# Shaping a helical minibinder against an Aspergillus YCII-related protein

An arginine on a helix of the target, a YCII-related domain-containing protein from Aspergillus, gives this site its character: it meets a binder glutamate through charge, hydrogen bonding and packing at once. The binder is an 85-residue helical miniprotein. Nothing here is measured in a lab; structures and outcomes alike are computed predictions.

Target sequence: MSFYRLSRGVPTLPLAKASLPRGVASPRHVGKRSMATANSKKKEFLCILPDKPDALNLRKQVRPAHLEDIKPLVASGRVVAGGAMVERHPEEGEGVPFKGSMMIYTGESIEDVRETLMKDIYAKSGVWDLEKAQIIPFISAIREQLSKR

Starting binder: MELSPERQEEIQRYLEGVTFAFRMALIEGDPVPSEEERRRIARGEAAQVARKLREDFGVSEEDAEATAAAFVDFLMEQARELFDQ

Co-folded model of the target and the binder:
Amino acid sequence: MSFYRLSRGVPTLPLAKASLPRGVASPRHVGKRSMATANSKKKEFLCILPDKPDALNLRKQVRPAHLEDIKPLVASGRVVAGGAMVERHPEEGEGVPFKGSMMIYTGESIEDVRETLMKDIYAKSGVWDLEKAQIIPFISAIREQLSKR
Amino acid sequence: MELSPERQEEIQRYLEGVTFAFRMALIEGDPVPSEEERRRIARGEAAQVARKLREDFGVSEEDAEATAAAFVDFLMEQARELFDQ
Repeated sequence: MSFYRLSRGVPTLPLAKASLPRGVASPRHVGKRSMATANSKKKEFLCILPDKPDALNLRKQVRPAHLEDIKPLVASGRVVAGGAMVERHPEEGEGVPFKGSMMIYTGESIEDVRETLMKDIYAKSGVWDLEKAQIIPFISAIREQLSKR
Repeated sequence: MELSPERQEEIQRYLEGVTFAFRMALIEGDPVPSEEERRRIARGEAAQVARKLREDFGVSEEDAEATAAAFVDFLMEQARELFDQ
């Protein structure tokens, strides 16, 4: 299983051309760490969020709202990793066989994280099977996107 | 016309959120979007970025459009990394 890590590949603004991500003194030492590790008061929680068995059409229906709502959570550091769980990696041309979502939320406690994830349209609409959800305190050692040559 | 370091950081965090949502939109495509469809999605996100930069961050129209154009290229690189092409 691969972790999706938020890319630090930063678009260059014309006026900010000389600025790499400002939270870094050296691109190399920051390339291996999540921005969330700079927030020492919050902790990370690995959330395994299975879909309900017949959720695919509902997932597609509410996905635009989910993706818009996730943007500020990523921007604020409440979500620091995420991706789709699948039955198998799809073959070329095949639809994605979703099983659910994996998310790493930040928060002060399991209860805090549960309150946040319950506000997600996937939770409210019944895409996620919250009775099977797992919220696991997590200590991140390494996060990188896969590279391909 | 320089942006403060704080504002630059806010913009970067905003762009990271857009990048995440873009990657999820592609992964959740059914069927997986073609390169033409990916570029169309990327242009839509970049247009929103340009508006946000002007309206919420006070970036000039010229700089917002230049940033949006560069962001399309960046998002297409993200798509390539997802699909290994």

That arginine is target R63, and its partner is binder E28 at the end of helix 1. Earlier in the same helix, binder F20 lies against a hydrophobic patch. Helix 2 approaches target E68 and K71, while helix 3 follows a loop near the target's N-terminus. All mutations are in the binder, and each step is made on the running best and compared with it.

## 1. E28D + F74W + D84E

This variant underperforms the starting design in silico. Binder E28 forms salt bridges with target R59 and R63 and a hydrogen bond with target Y122. Aspartate, a methylene shorter, keeps the R59 bridge and the backbone hydrogen bond to R63, but loses the R63 bridge and the Y122 bond.

Binder W74 gives up the phenylalanine's packing against target G9 and P11, E84 loses target K148, and the binder shifts. Any of these losses could contribute, and none of the mutations is kept.

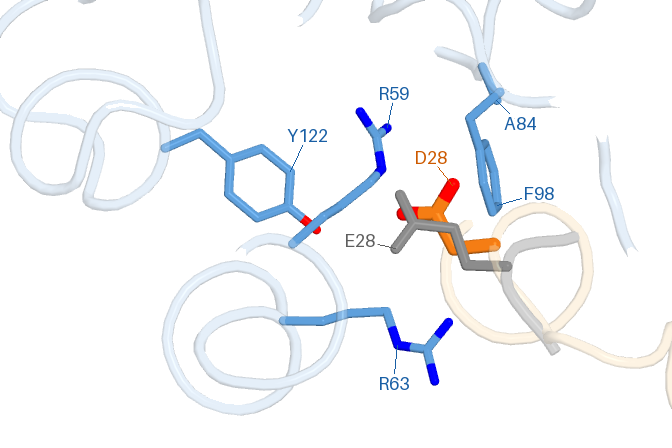
Binder E28D, with the old side chain in gray, the new one in orange, and target R59, R63, F98 and Y122 in blue. Only one of the repeated predictions is pictured each time, with dashes for its possible hydrogen bonds; the text goes by what most predictions agree on, which may be fewer bonds.

## 2. T19L + F20H + D30L

The result is expected to be a much weaker binder. Binder F20 had rested against target I70, V74, V79, A81 and G82, binder D30 had paired with target K60, and T19 had no lasting contact. The variant cannot be placed reliably, so its contacts are unknown. A polar histidine plausibly suits that greasy patch poorly, and leucine cannot make a salt bridge. The starting design stays.

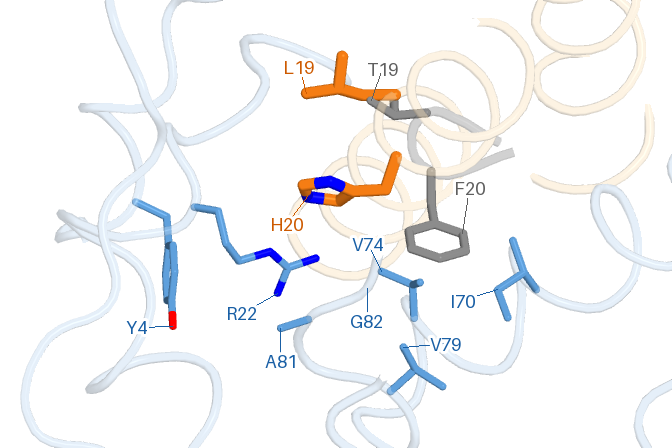
Binder F20H and T19L, with target I70, V74, V79, A81 and G82.

## 3. M24L + G29A + P31R

Together these mutations are predicted to be helpful, and the variant becomes the running best. Binder L24 packs against target L67, where methionine had leaned on target G83. Binder R31 reaches target G93, whereas proline had no steady partner, and A29 stays at the margin.

Binder D30 also gains a backbone-to-backbone hydrogen bond with target V96. Removing proline may let the loop settle, and leucine against leucine is a natural hydrophobic match, but the contributions cannot be separated.

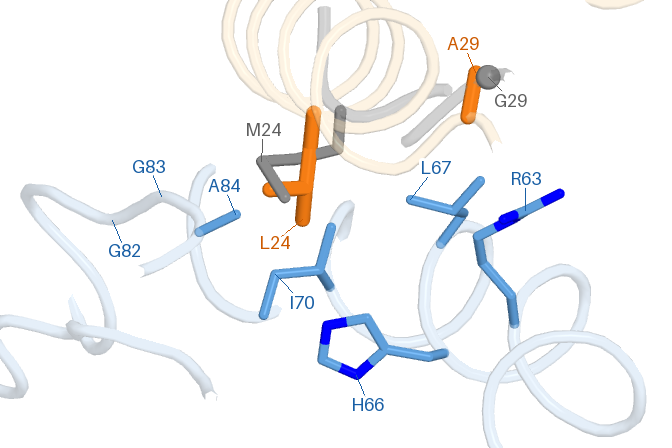
Binder M24L and G29A, with target R63, H66, L67, I70 and G83.

## 4. E16D

The mutation is predicted to be harmless, but brings no gain and is not kept. Binder E16 had packed against target S7, while the shorter aspartate only grazes target L6 and V74. The pose moves, and binder E81 stops packing against target Q145. Neither lost contact appears to matter much.

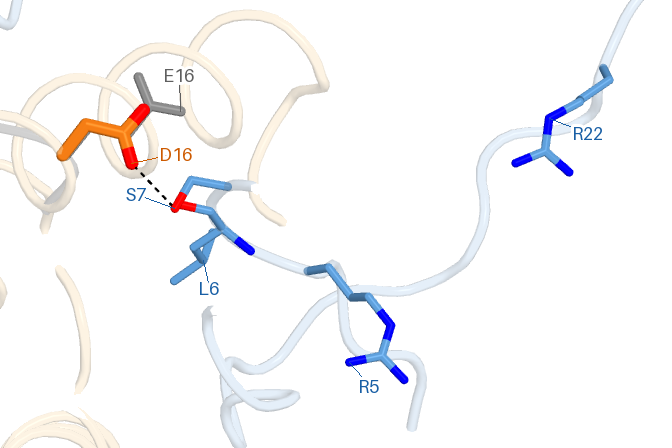
Binder E16D, with target R5, L6, S7 and R22.

## 5. E16D + I27V

The pair outperforms the running best in silico, and both mutations go forward. Binder D16 again leaves target S7. Binder V27 trades the isoleucine's packing against target G83 for glancing contact with target A84, V96 and F98. As the pose shifts, binder E28 loosens from target F98 and binder E81 from target Q145.

Since E16D alone is neutral, the gain points to I27V, by itself or in combination. A smaller branched side chain may let the helix end seat better, though the contacts offer no clear explanation.

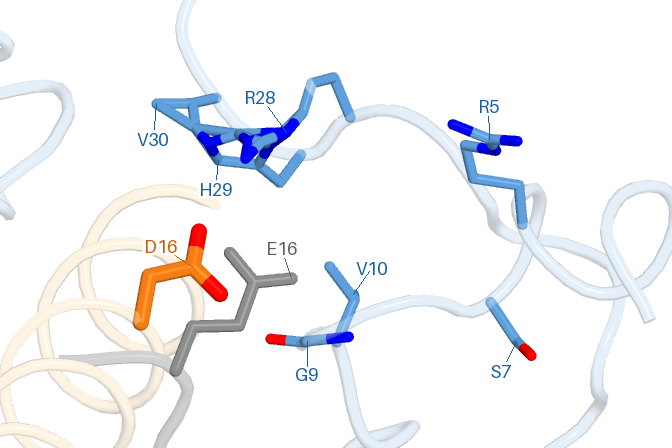
Binder E16D, with target R5, S7, G9 and V10.

## 6. Q48R + Q78S

These changes are expected to hurt and are dropped. Binder Q48 had only brushed target E68 and K71. Arginine makes a salt bridge with E68 but also brings positive charge close to K71, which may offset the benefit. Binder position 78 has no steady target contact either way, although serine could make helix 3 less stable. The shifted pose adds contacts from binder V32 to target E91 and G93 without rescuing the variant.

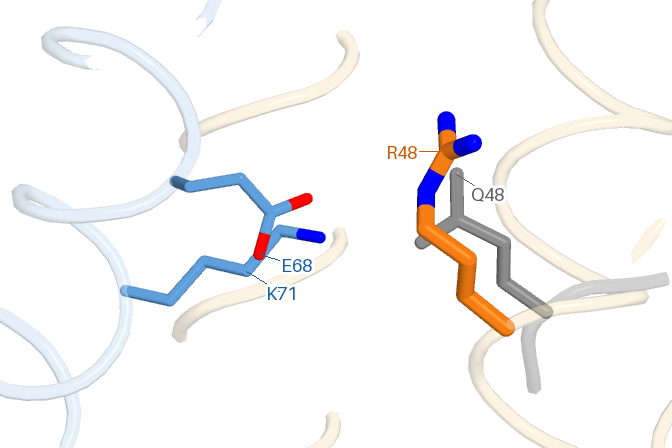
Binder Q48R, with target E68 and K71.

## 7. E9D + E45V + D84E

This combination underperforms by a wide margin in silico and is discarded. Binder E45 had formed a salt bridge with target K71, despite sitting near the like charge of target E68. Valine removes both interactions, and in the altered pose binder V18 also comes off K71. Binder position 9 has no steady contact, and position 84 loses only a faint one with target K148. Releasing K71 is the likeliest cause, though E45V is not tested alone.

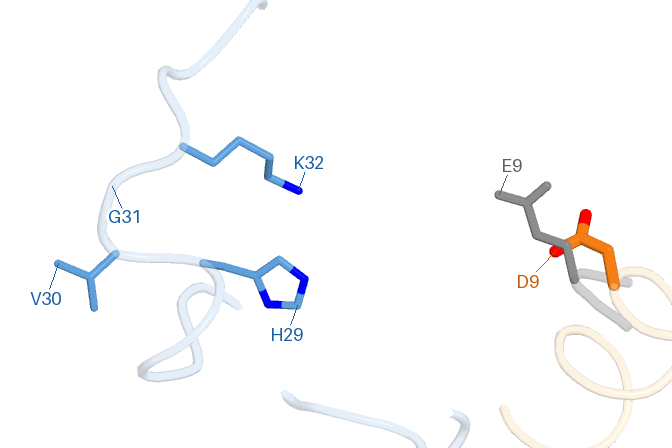
Binder E9D, with target H29, V30, G31 and K32.

## 8. L3M + V18T + E81Y

The variant is expected to be a weaker binder, so the running best stands. Binder Y81 packs along target L146, S147 and K148, where glutamate had merely skimmed target Q145. Binder position 3 swaps a light touch on target L13 for one on S19 and L20. Meanwhile, binder T18 loses most of the valine's packing against target K71, perhaps because a hydroxyl suits the lysine's hydrocarbon stem less well than a methyl. More contact at the target's tail is not enough here.

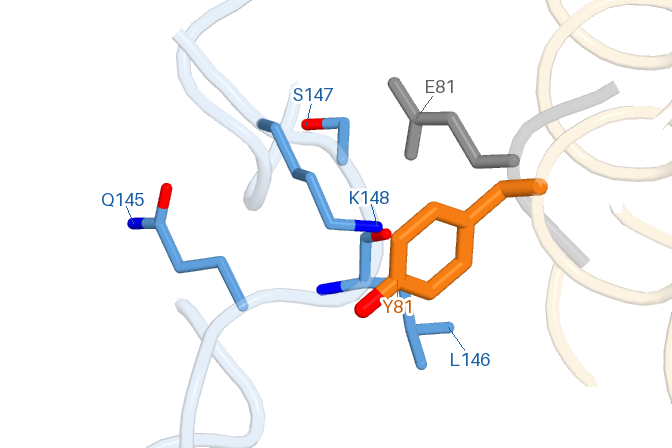
Binder E81Y, with target Q145, L146, S147 and K148.

## 9. V18T + A29G + R31M

This set is predicted to be very harmful and is not kept. Binder T18 again sits loosely against target K71. Binder M31 packs against target G93 and E94 but cannot make the arginine's hydrogen bond to the G93 backbone. Binder G29 remains marginal and may make the loop more flexible. The pose also changes, taking binder A25 off target L67, so several losses may be adding up.

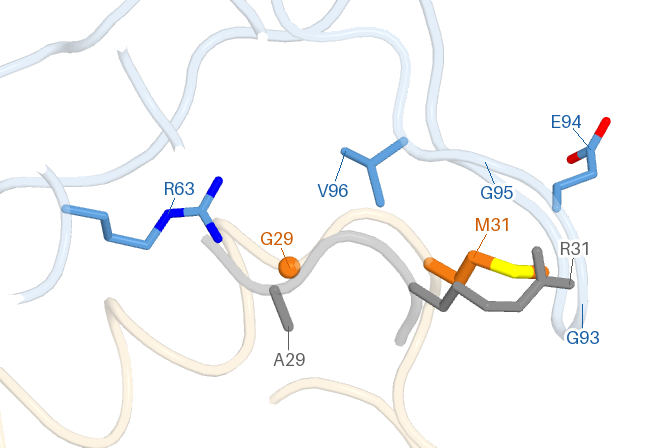
Binder R31M and A29G, with target R63, G93, E94, G95 and V96.

## 10. A66E

In silico this mutation performs on a par with the running best, which stays. Neither alanine nor glutamate holds a target contact here. The pose adjusts, with binder V32 gaining target E91 and G93 while binder V18 loses target K71. The V18 contact can therefore go without a net penalty, at least when others form.

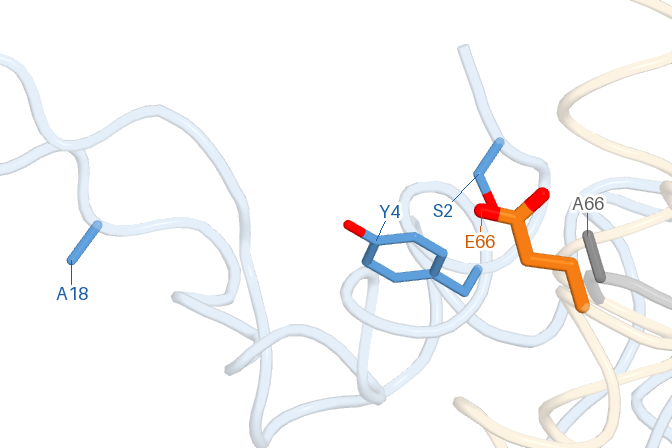
Binder A66E, with target S2, Y4 and A18.

## 11. D63G

The change is expected neither to help nor to hurt, and is left behind. Binder D63 no longer has a steady target partner in the running best, and glycine only brushes target L15. The shifted pose brings binder L3 onto target L20, and binder L15 and F74 onto target V10, with no net benefit.

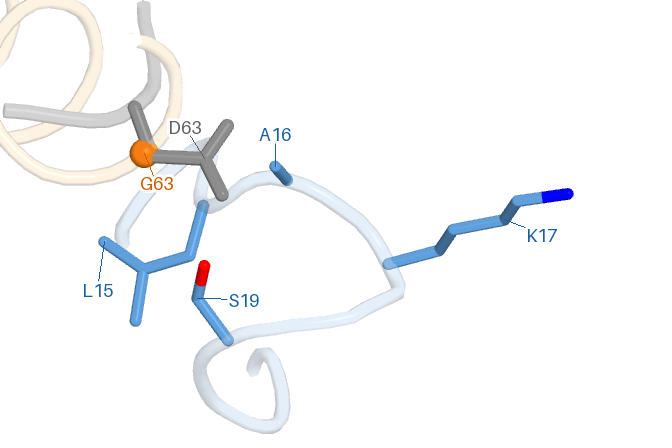
Binder D63G, with target L15, A16, K17 and S19.

## 12. V32I

This variant is expected to be a stronger binder and becomes the running best. Like valine, binder I32 packs against target P90 and E92, although the backbone hydrogen bond to target E94 disappears. The binder repositions, and its F71 gains packing against target L13. The gain belongs to a single added carbon, which may fit the target loop better or favor the pose that seats helix 3.

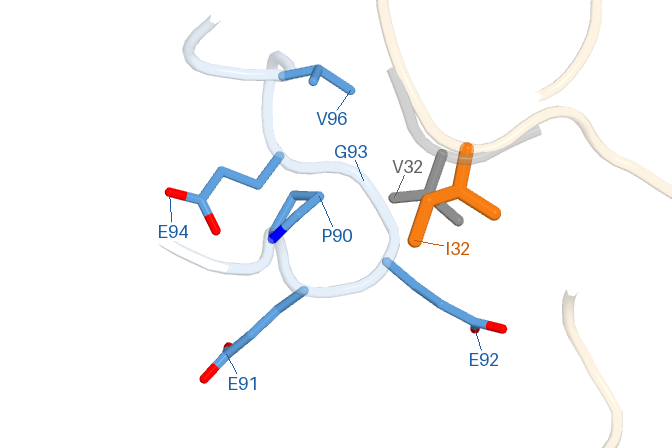
Binder V32I, with target P90, E91, E92, G93, E94 and V96.

## 13. D16N + V18T

The pair underperforms badly in silico and is dropped. Binder N16 loses the aspartate's charge and makes only light contact with target L15 and V74. Binder T18 once more slackens against target K71. Binder Q48 gains a hydrogen bond to that lysine, but binder F71 leaves target L13. Every variant containing V18T has fared worse, which casts suspicion on threonine without isolating it.

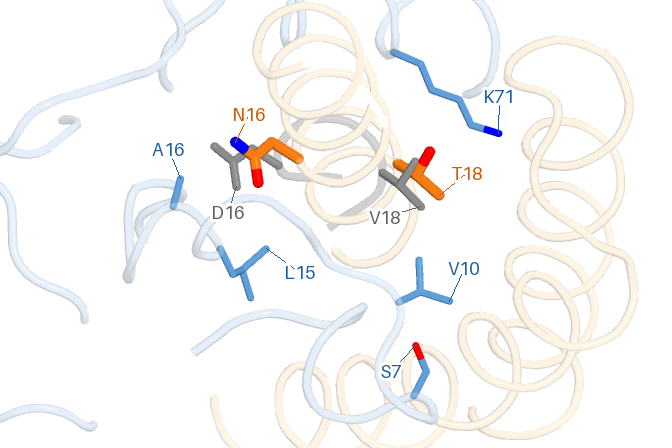
Binder D16N and V18T, with target S7, V10, L15 and K71.

## 14. F20L + Q48R + A70L

These mutations are expected to hurt greatly, and none goes forward. Binder F20 had spanned target L6, I70, V74, V79, A81 and G82, whereas leucine reaches only V74. Binder R48 again pairs with target E68 while crowding the charge of K71. Binder L70 lacks the alanine's slight contact with target L13, and binder F71 loses L13 too. The vacated patch is a plausible main cause, suggesting that it needs a broad ring as well as hydrophobicity.

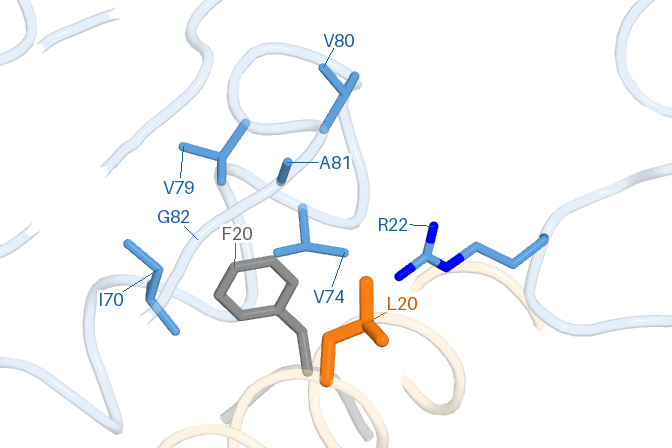
Binder F20L, with target I70, V74, V79, A81 and G82.

## 15. A25S + A70S + Q85L

The combination is predicted to be harmful and is set aside. Binder S25 still packs against target L67, and binder L85 sits more firmly against target K148 than glutamine did. However, binder positions 70 and 71 both lose target L13 as the pose moves. Serine is more polar than alanine and less favorable in a helix, which may count against it beside these target leucines.

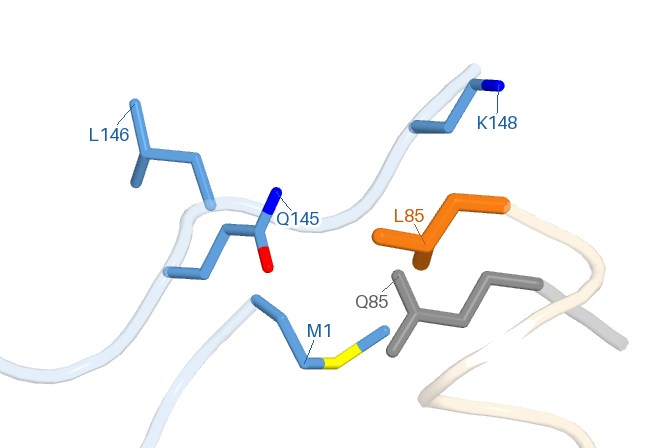
Binder Q85L, with target M1, Q145, L146 and K148.

## 16. Y14R + E28R + E45D

This variant is expected to be a far weaker binder and is not kept. It has no dependable predicted placement, so only the old contacts can guide the explanation. E28R puts a positive charge where binder glutamate had bridged target R59 and R63, making repulsion likely. E45D shortens the partner of target K71, while Y14R replaces a residue that only grazed target A75. The charge reversal is the leading suspect, though it is not isolated.

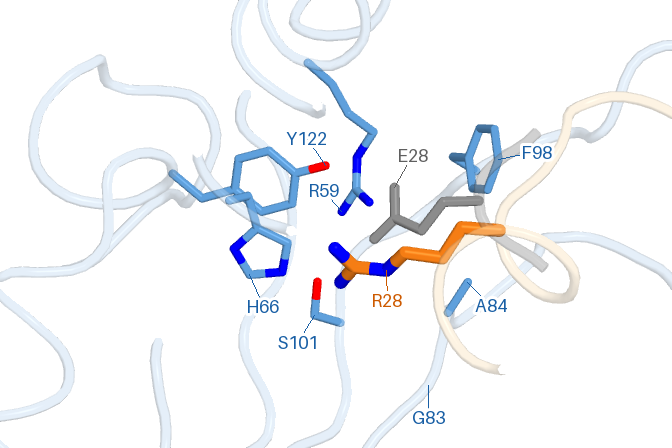
Binder E28R laid onto the earlier design's pose, with target R59, H66, F98 and Y122.

## The resulting design

The best design overall comes from step 12 and carries E16D + M24L + I27V + G29A + P31R + V32I. It far outperforms the start in silico, and its interface is predicted with confidence.

Final binder: MELSPERQEEIQRYLDGVTFAFRLALVEADRIPSEEERRRIARGEAAQVARKLREDFGVSEEDAEATAAAFVDFLMEQARELFDQ

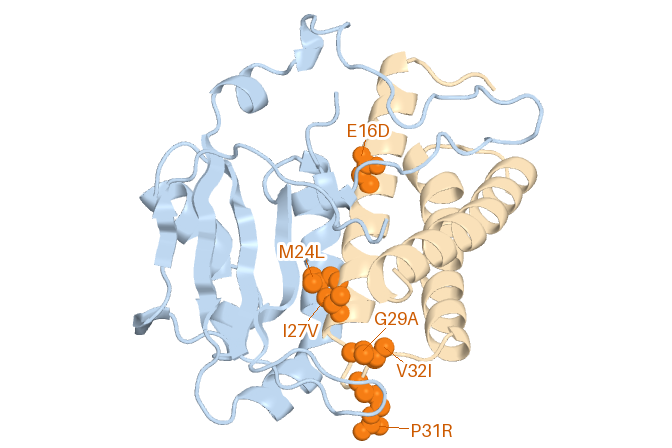
The whole final complex, with the target in pale blue, the binder in pale orange, and side chains that differ from the start as orange spheres.

## What this target wants from a binder

The predictions favor an interface carried by helix 1 and the following loop. Binder position 28 appears to need glutamate, long enough to reach target R59, R63 and Y122. Position 20 favors phenylalanine across the patch around target I70, V74 and V79. Binder D30 and E45 supply acids for target K60 and K71, while nonpolar V18 and A21 rest against K71, and L24 and A25 against target L67. Most of these preferences are inferred from contacts and grouped mutations.

The clearest evidence favors isoleucine at binder position 32, against target P90 and E92, and valine at 27 in the presence of D16. Between them, A29 and R31 belong to a favored combination. On helix 3, binder F71 against target L13 may add support.

The predictions disfavor variants that shorten or reverse the acid at binder position 28, replace F20, remove the acids at 30 or 45, or put hydroxyls at 18, 25 or 70. Arginine at 48, beside target K71, also looks best avoided. Binder positions 63 and 66 tolerate the changes tried, and added packing at the target's C-terminal tail brings no predicted gain in the combinations tested.